Designing a minibinder against a Streptomyces esterase

The target esterase: MAMVYRHADTSIGFYSSFTNASGEFGEFTAGYKVPAGSWDWSSMKLVAGDFNGDRRMDMGMMYRFGDGSIKMYTGLADASGHVQPFTSSYTVPASAGWDWNAIQLP

The starting minibinder, of 74 residues: SLNMILVFYRNKKGDTLRAEVIEDNGKLYADVRVTYAKTGEIEEYRFLLEGKDDQKLVEKQFFDIVKRIIKELN

This is the structural model for those sequences.
């Protein structure tokens, strides 16, 4: 189970929890962390999936910038199942006119 | 400010859960989407979360819902 959590100070943490032999989830352990003030929660749209074919649950993110542009990011899971820092793979320029409120991620 | 939570889960069958704490008209909800790998069906649920001034109580309710649904998927 993967969790994305915005703390009261506006910092964002990516956490993972794994099942034990009884099928119960263990405590969340921290992976990637974003400092307070760096990412705006309302500008993020997140999806989970296998983005590099390794059968791990990776993160995909769309992030809307103040200029109206949108960047696509991928955060790959490591062998421990923790999402690594996100890397950009594609930019939609503001001139493309995408409607952020109409975008739905599966 | 309110702590925000988004959770993703996938079981061995490929069924998925996405759950998020949302605020709508001053109330908190657990918004849950379940996909079933075998049929492609999508189920969506919204559960009222009580005690929005008590972050620990909100989080406990949220994870109790998530864990119950995960148990039903498995």
């Amino acid at each position: 189970m993967a969790m994305v959590y915005r703390h009261a100070d506006t910092s964002i943490g990516f956490y993972s929890s794994f099942t034990n032999a009884s099928g119960e989830f263990g405590e969340f352990t921290a992976g990637y962390k974003v400092p307070a003030g760096s990412w705006d929660w309302s500008s993020m749209k997140l999806v989970a999936g296998d983005f590099n074919g390794d059968r791990r649950m990776d993160m995909g993110m769309m992030y809307r910038f103040g200029d109206g542009s949108i960047k696509m990011y991928t955060g790959l899971a490591d062998a421990s199942g923790h999402v690594q820092p996100f890397t950009s793979s594609y930019t939609v320029p503001a001139s493309a006119g995408w409607d952020w409120n109409a975008i739905q991620l599966p | 400010s309110l702590n925000m939570i988004l959770v993703f889960y996938r079981n061995k069958k490929g069924d998925t859960l996405r759950a998020e704490v949302i605020e709508d008209n001053g109330k908190l909800y657990a918004d849950v989407r379940v996909t079933y790998a075998k049929t492609g069906e999508i189920e969506e649920y919204r559960f009222l979360l009580e005690g929005k001034d008590d972050q620990k109580l909100v989080e406990k309710q949220f994870f109790d819902i998530v864990k119950r649904i995960i148990k039903e998927l498995n």

The site centred on the target's N-terminal strand. The binder's first strand paired with it, Met4, Leu6 and Phe8 making backbone hydrogen bonds to target Arg6, Val4 and Ala2, respectively. On one face of this sheet, those side chains met a mostly hydrophobic patch of the target comprising Trp41, Leu46, Val47, Ala48, Met57 and Met59. On the other face, binder Ile5, Val7 and Tyr9 joined the binder's helix in covering target Met1, Met3, Tyr5, Phe25 and Phe28.

All structures and changes in binding described here were computed predictions, with nothing measured at the bench. Each design was built on the best one so far, the current lead, which at first was the starting sequence.

1. The first design was Asn3Gln/Arg18Phe. Binder Asn3 had rested against target Tyr5 and His7, hydrogen bonding to Tyr5 and the Ala8 backbone, while Arg18 had bonded to the backbone of target Leu46. By the model, this design was far less likely to bind. It could not be placed reliably on the target, so its contacts were unknown. Disrupted hydrogen bonding at either position could have been responsible.

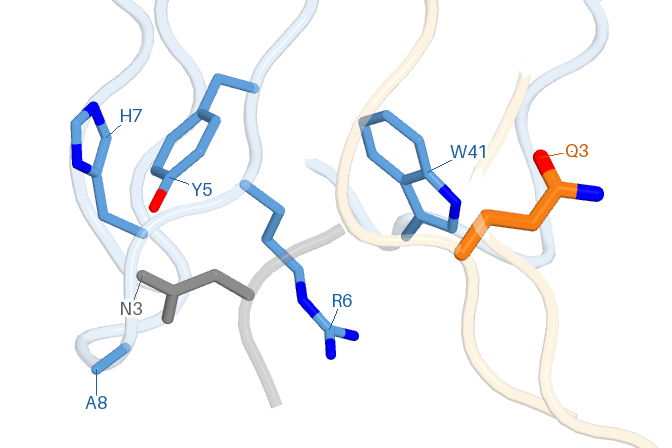
Asn3Gln, laid onto the starting design's pose near target Tyr5, Arg6, His7, Ala8 and Trp41, with the old side chain gray, the new one orange and the target's residues blue. These views use one predicted model apiece and draw its polar contacts as dashes; a bond that most other predictions lack is treated as absent in the text.

2. Ser1Asp/Phe8Val replaced a serine that grazed target Arg6 and Ala8 and a ring that lay against target Leu46, Val47, Ala48, Met57 and Met59. The design was predicted to bind worse. Asp1 only brushed target Arg6. Val8 kept the strand pairing but reached just target Ala2 and Ala48, and new contacts from binder Leu6, Arg10 and Arg33 did not make up the difference. Valine was probably too short to fill the patch.

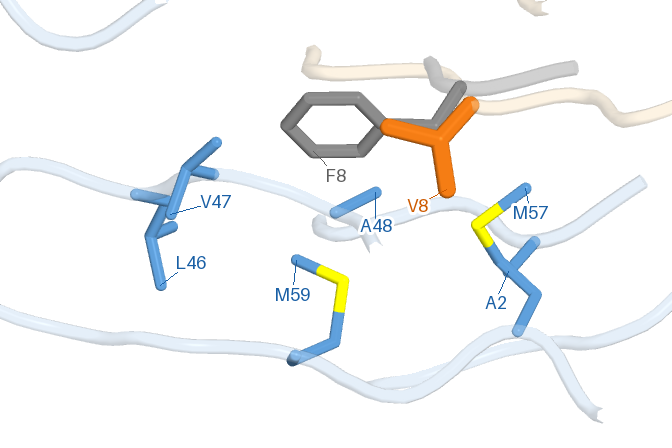
Phe8Val among target Ala2, Leu46, Val47, Ala48, Met57 and Met59.

3. Next came Met4Phe/Arg10Ile. The methionine had lain against target Arg6 and Trp41, and the arginine had hydrogen bonded to the backbone of target Arg55. The modelled interface deteriorated. Phe4 kept the methionine's partners, and binder Arg18 gained a bond to the target Pro106 backbone, but Ile10 merely skimmed target Met57. Giving up a hydrogen bond for so little packing may have been the cost.

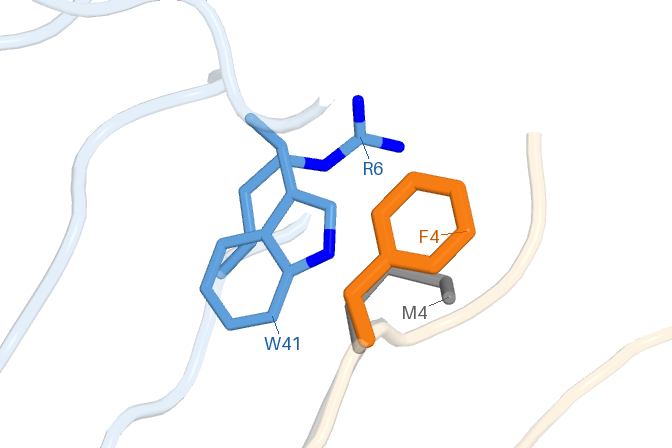
Met4Phe beside target Arg6 and Trp41.

4. Met4Phe/Arg10Leu altered the same contacts, with target Arg6 and Trp41 and with the Arg55 backbone. A weaker binder than the current lead was expected. Leu10 hardly reached target Met57, and this time Phe4 lost its packing against target Trp41. Neither aliphatic residue seemed to find much purchase at position 10, although the shared phenylalanine could also have explained both results.

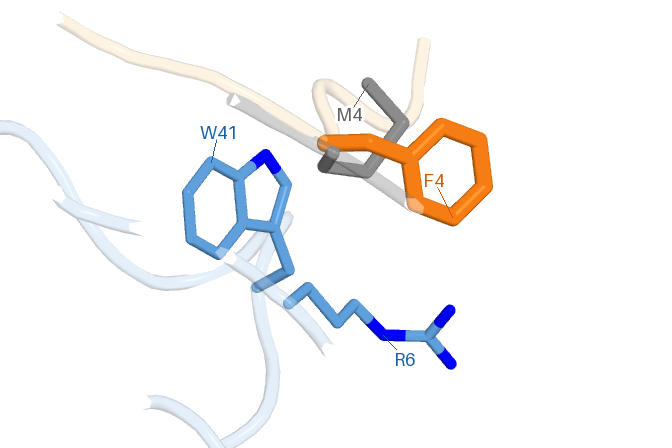
Met4Phe in this design, with target Arg6 and Trp41.

5. Ser1Phe/Glu20Ile changed two peripheral residues: the serine lightly touched target Arg6 and Ala8, and the glutamate target Trp41. Predicted binding was worse. Phe1 made no more contact than serine, Ile20 had no lasting partner, and binder Arg10 and Arg18 lost their bonds to the target backbone. The effect therefore appeared to be indirect.

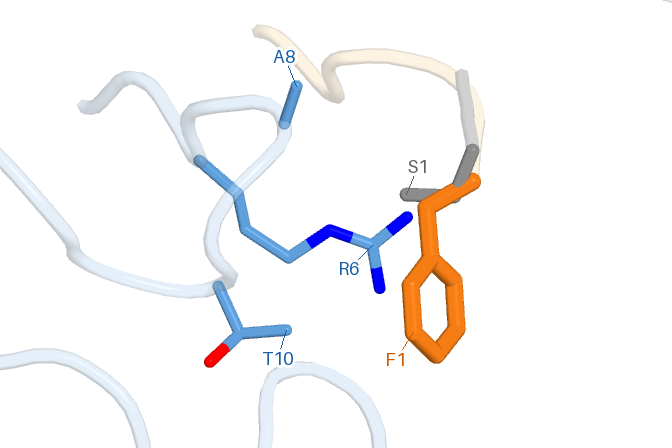
Ser1Phe near target Arg6, Ala8 and Thr10.

6. In Met4Asp/Arg18Leu, the old methionine had contacted target Arg6 and Trp41, and the old arginine the target Leu46 backbone. This design was expected to be a much weaker binder, and no dependable complex emerged. A carboxylate would plausibly sit poorly against tryptophan, and a leucine side chain cannot hydrogen bond. Like design 1, this one removed Arg18, but neither did so in isolation.

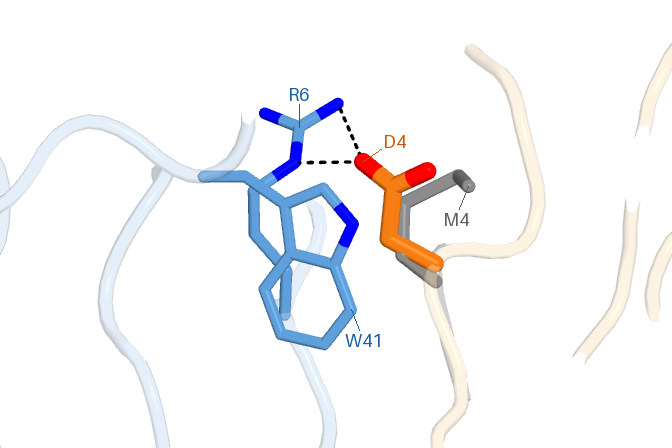
Met4Asp with target Arg6 and Trp41.

7. Phe8Leu/Arg10Tyr/Arg33Pro replaced the ring in the hydrophobic patch, the arginine bonded to target Arg55, and another that grazed target Leu105 and Pro106. Predicted binding was essentially unchanged, and the starting design remained the current lead. Leu8 retained the ring's partners except target Met57. Tyr10 lay across target Ala48, Gly49 and Met57 and bonded to the Asp50 backbone, while Pro33 made no stable contact. Binder Arg18 also reached target Pro106, and Lys67 target Met1. Gains and losses may have cancelled.

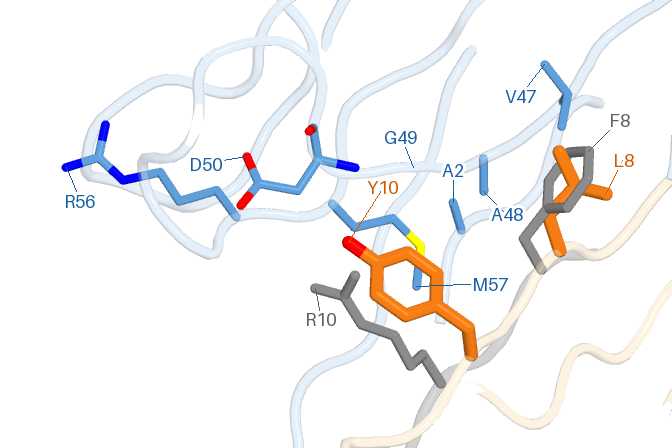
Phe8Leu/Arg10Tyr with target Ala2, Val47, Ala48, Gly49, Asp50, Arg56 and Met57.

8. Leu2Tyr/Phe8Val/Glu43Arg followed. Binder Leu2 had bonded through its backbone to target Arg6, Phe8 had occupied the hydrophobic patch, and Glu43 had no regular partner. The model made this design less likely to bind. Neither Tyr2 nor Arg43 held a contact, and binder Arg10 lost its bond to target Arg55. Val8 again missed target Leu46, Val47 and Met59, supporting the idea that it was too small.

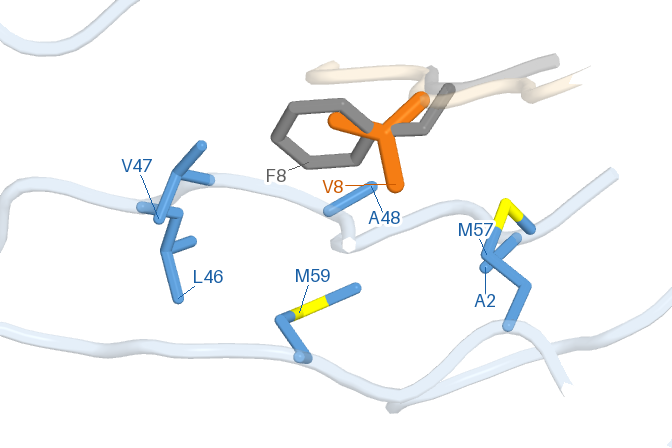
Phe8Val in this design, with target Ala2, Leu46, Val47, Ala48, Met57 and Met59.

9. Phe8Leu/Arg10Tyr/Lys67Tyr revisited the ring in the patch and the arginine bonded to target Arg55, and added a helix position whose lysine had no persistent contact. The modelled interface improved, and this became the current lead. Leu8 sat against target Leu46, Val47, Ala48 and Met59, Tyr10 against target Met57, and Tyr67 against target Met1 and Phe25. Binder Arg18 again bonded to target Pro106. Comparison with design 7 suggested that Tyr67 helped by covering hydrophobic surface, though keeping Arg33 rather than putting proline in a strand may also have mattered.

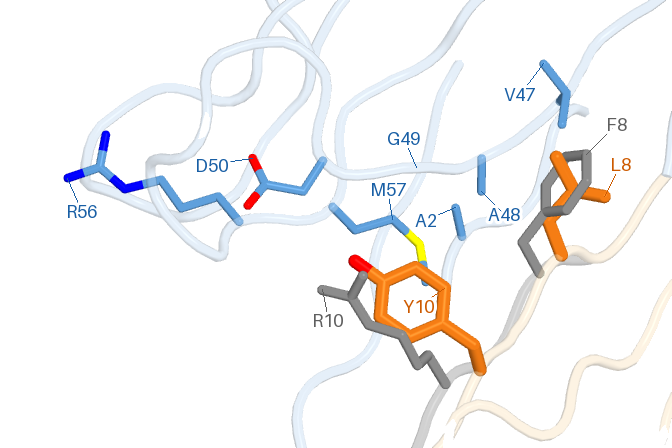
Phe8Leu/Arg10Tyr in this design, near target Ala2, Val47, Ala48, Gly49, Asp50, Arg56 and Met57.

10. Val7Trp/Phe63Leu enlarged a strand residue touching target Met1 and Met3 and shrank a helix residue touching target Met3 and Phe28. The design was predicted to bind far worse. There was no trustworthy structure to inspect, but tryptophan may have crowded the methionines, or leucine may have left a gap beside target Phe28.

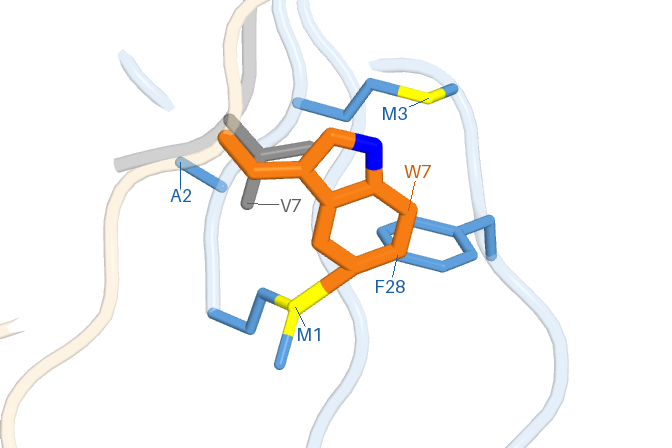
Val7Trp with target Met1, Ala2, Met3 and Phe28.

11. In Leu2Ile/Gln55Phe, the leucine's backbone had bonded to target Arg6, and the glutamine had only just reached target Tyr5. The result was expected to be a stronger binder and took over as the current lead. Ile2 preserved the backbone bond, and Phe55 packed against target Tyr5. Binder Ile70 picked up target Met1, while Asn3 lost its bond to target Ala8. The new contact between aromatic rings was the likeliest explanation, although the replacements were not tested separately.

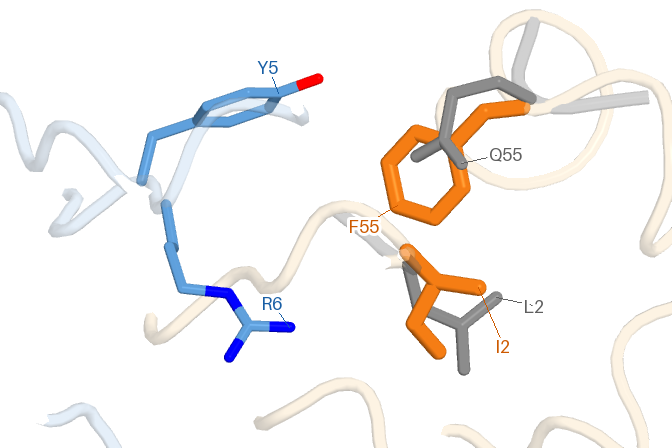
Leu2Ile/Gln55Phe with target Tyr5 and Arg6.

12. Ser1Asp/Met4Gln/Leu6Val changed the serine skirting target Arg6, Ala8 and Thr10, the methionine on target Arg6 and Trp41, and the leucine on target Trp41 and Leu46. The modelled interface deteriorated sharply. Asp1 formed a salt bridge with target Arg6 and Gln4 kept the methionine's partners, but Val6 no longer reached target Leu46, and some contacts shifted elsewhere. Poorer hydrophobic cover around target Trp41 and Leu46 probably outweighed the new charge pair.

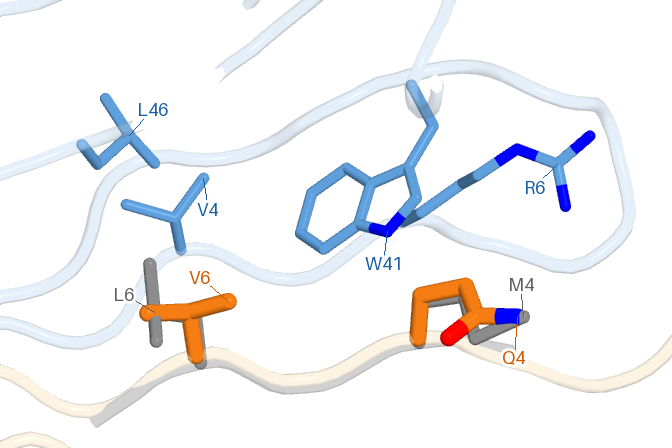
Met4Gln/Leu6Val with target Val4, Arg6, Trp41 and Leu46.

13. Ile5Tyr/Tyr9Val/Tyr67Gly lay on the opposite face, where the isoleucine had touched target Met3 and Tyr5 and both tyrosines had covered target Met1 and Phe25. Binding became much less likely by the model, which found no convincing arrangement of the two proteins. Stripping both rings from one patch was a plausible cause, as was the added bulk at position 5.

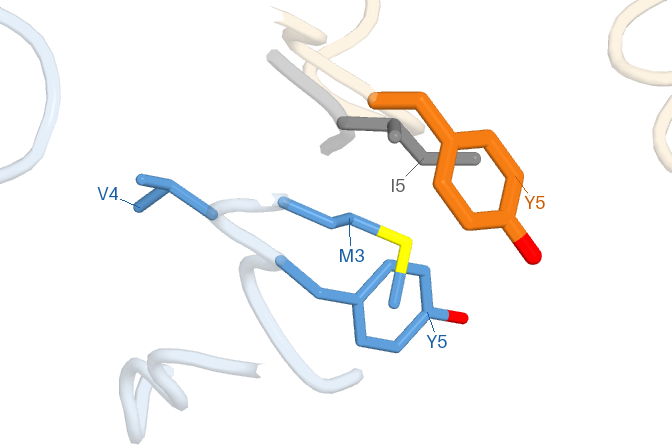
Ile5Tyr beside target Met3, Val4 and Tyr5.

14. Met4Gly/Leu8Tyr removed the side chain resting on target Arg6 and Trp41 and enlarged the one on target Leu46, Val47, Ala48 and Met59. A far weaker binder was predicted. Gly4 retained only the backbone pairing, and binder Leu6 also lost target Trp41. Tyr8 stayed in the patch and bonded to the target Leu46 backbone, but binder Asn3 and Tyr10 lost packing against target Tyr5 and Ala48, respectively. Uncovering the tryptophan probably hurt, and the new hydroxyl may have disturbed the fit.

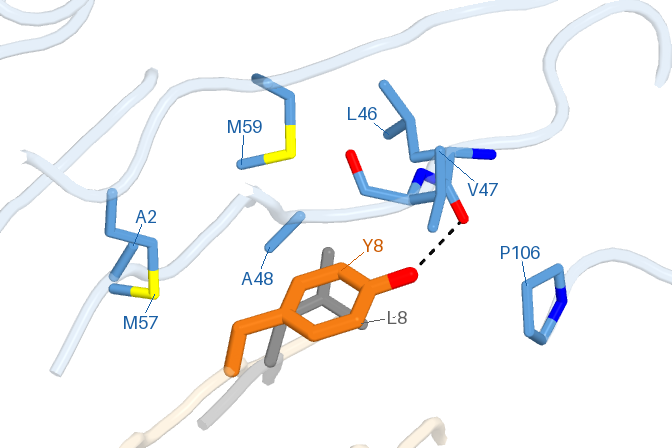
Leu8Tyr among target Ala2, Leu46, Val47, Ala48, Met57, Met59 and Pro106.

15. Phe55Tyr/Ile70Ser made two helix residues more polar, one that had contacted target Tyr5 and one that had contacted target Met1 and Phe25. This design was predicted to bind worse. Tyr55 lost hold of target Tyr5, whereas Ser70 kept its neighbours but offered them less nonpolar surface. Either change could have outweighed the contacts gained by binder Asn3, Tyr10 and Val66.

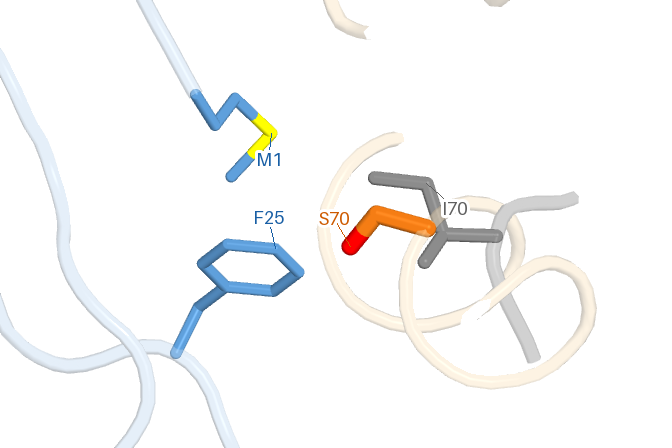
Ile70Ser with target Met1 and Phe25.

16. Asn3Phe/Leu6Phe replaced the asparagine hydrogen bonded to target Tyr5 and the leucine against target Trp41 and Leu46. The modelled interface became much worse. Phe3 touched target Tyr5 without the hydrogen bond, and Phe6 met target Val4 and Leu46 but left Trp41. Binder Ile2 gained target Ala8, but Leu8 and Tyr10 lost packing along target Leu46 to Ala48, suggesting that the larger residue at position 6 had displaced its neighbours.

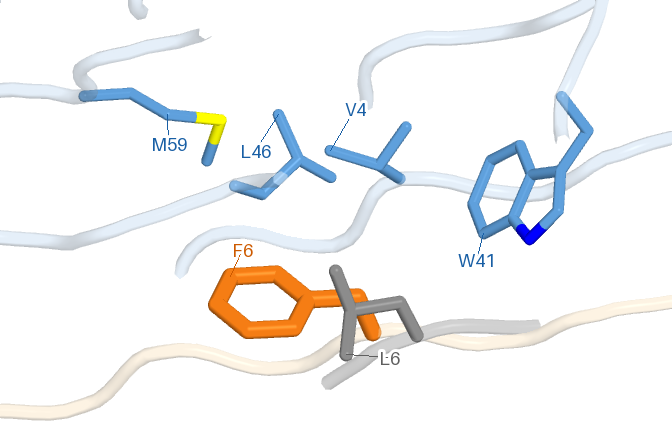
Leu6Phe with target Val4, Trp41, Leu46 and Met59.

17. Lys12Asp/Glu23Leu changed a loop residue and a second-strand residue, neither in sustained contact with the target. The design was more likely to bind, by the model, and became the current lead. The new residues made no lasting contact either, so the contacts did not explain the gain.

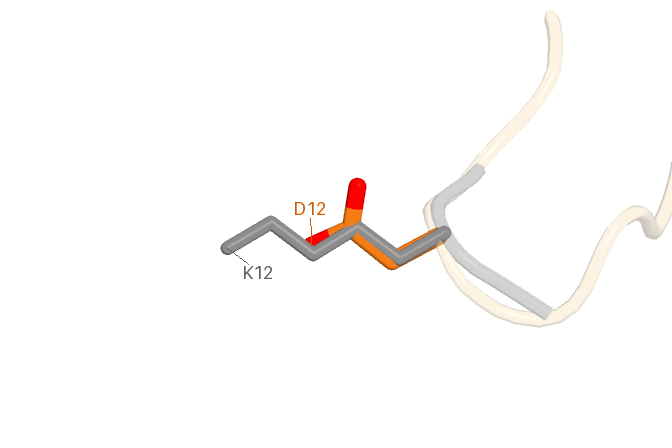
Lys12Asp, with no target residue near enough to be drawn.

Design 17 was the best overall and was predicted to bind far better than the starting design. It carried Leu2Ile/Phe8Leu/Arg10Tyr/Lys12Asp/Glu23Leu/Gln55Phe/Lys67Tyr, and its interface was modelled with confidence.

Its sequence: SINMILVLYYNDKGDTLRAEVILDNGKLYADVRVTYAKTGEIEEYRFLLEGKDDFKLVEKQFFDIVYRIIKELN

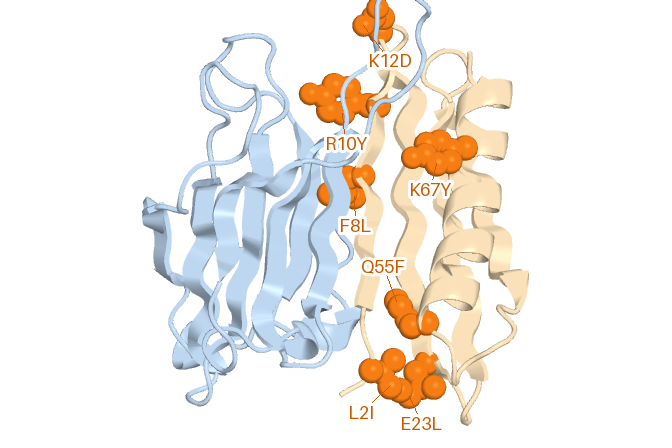
The whole final complex, with the target pale blue, the binder pale orange and the side chains that differ from the start as orange spheres.

Against this target, the predictions favored a binder strand paired with the N-terminal strand, with well-fitted side chains on both faces. Toward target Trp41 and the patch around Leu46, that meant methionine at binder position 4, leucine at 6, leucine or phenylalanine at 8, and tyrosine at 10 to reach target Met57. On the other face, binder Ile5, Val7, Tyr9, Phe63 and Ile70 supplied hydrophobic cover, and the better designs added aromatic rings at 55, against target Tyr5, and at 67, against target Met1 and Phe25. The best design also held hydrogen bonds from binder Asn3 and Glu59 to target Tyr5, and from binder Arg18 and Arg33 to the target backbone.

The predictions disfavored designs with valine at 6 or 8, aromatic bulk at 3 through 7, glycine or a polar residue at 4, smaller residues at 9, 63, 67 or 70, or a hydrophobic residue in place of Arg18. Because replacements always came in groups, these preferences remained inferences for any single position.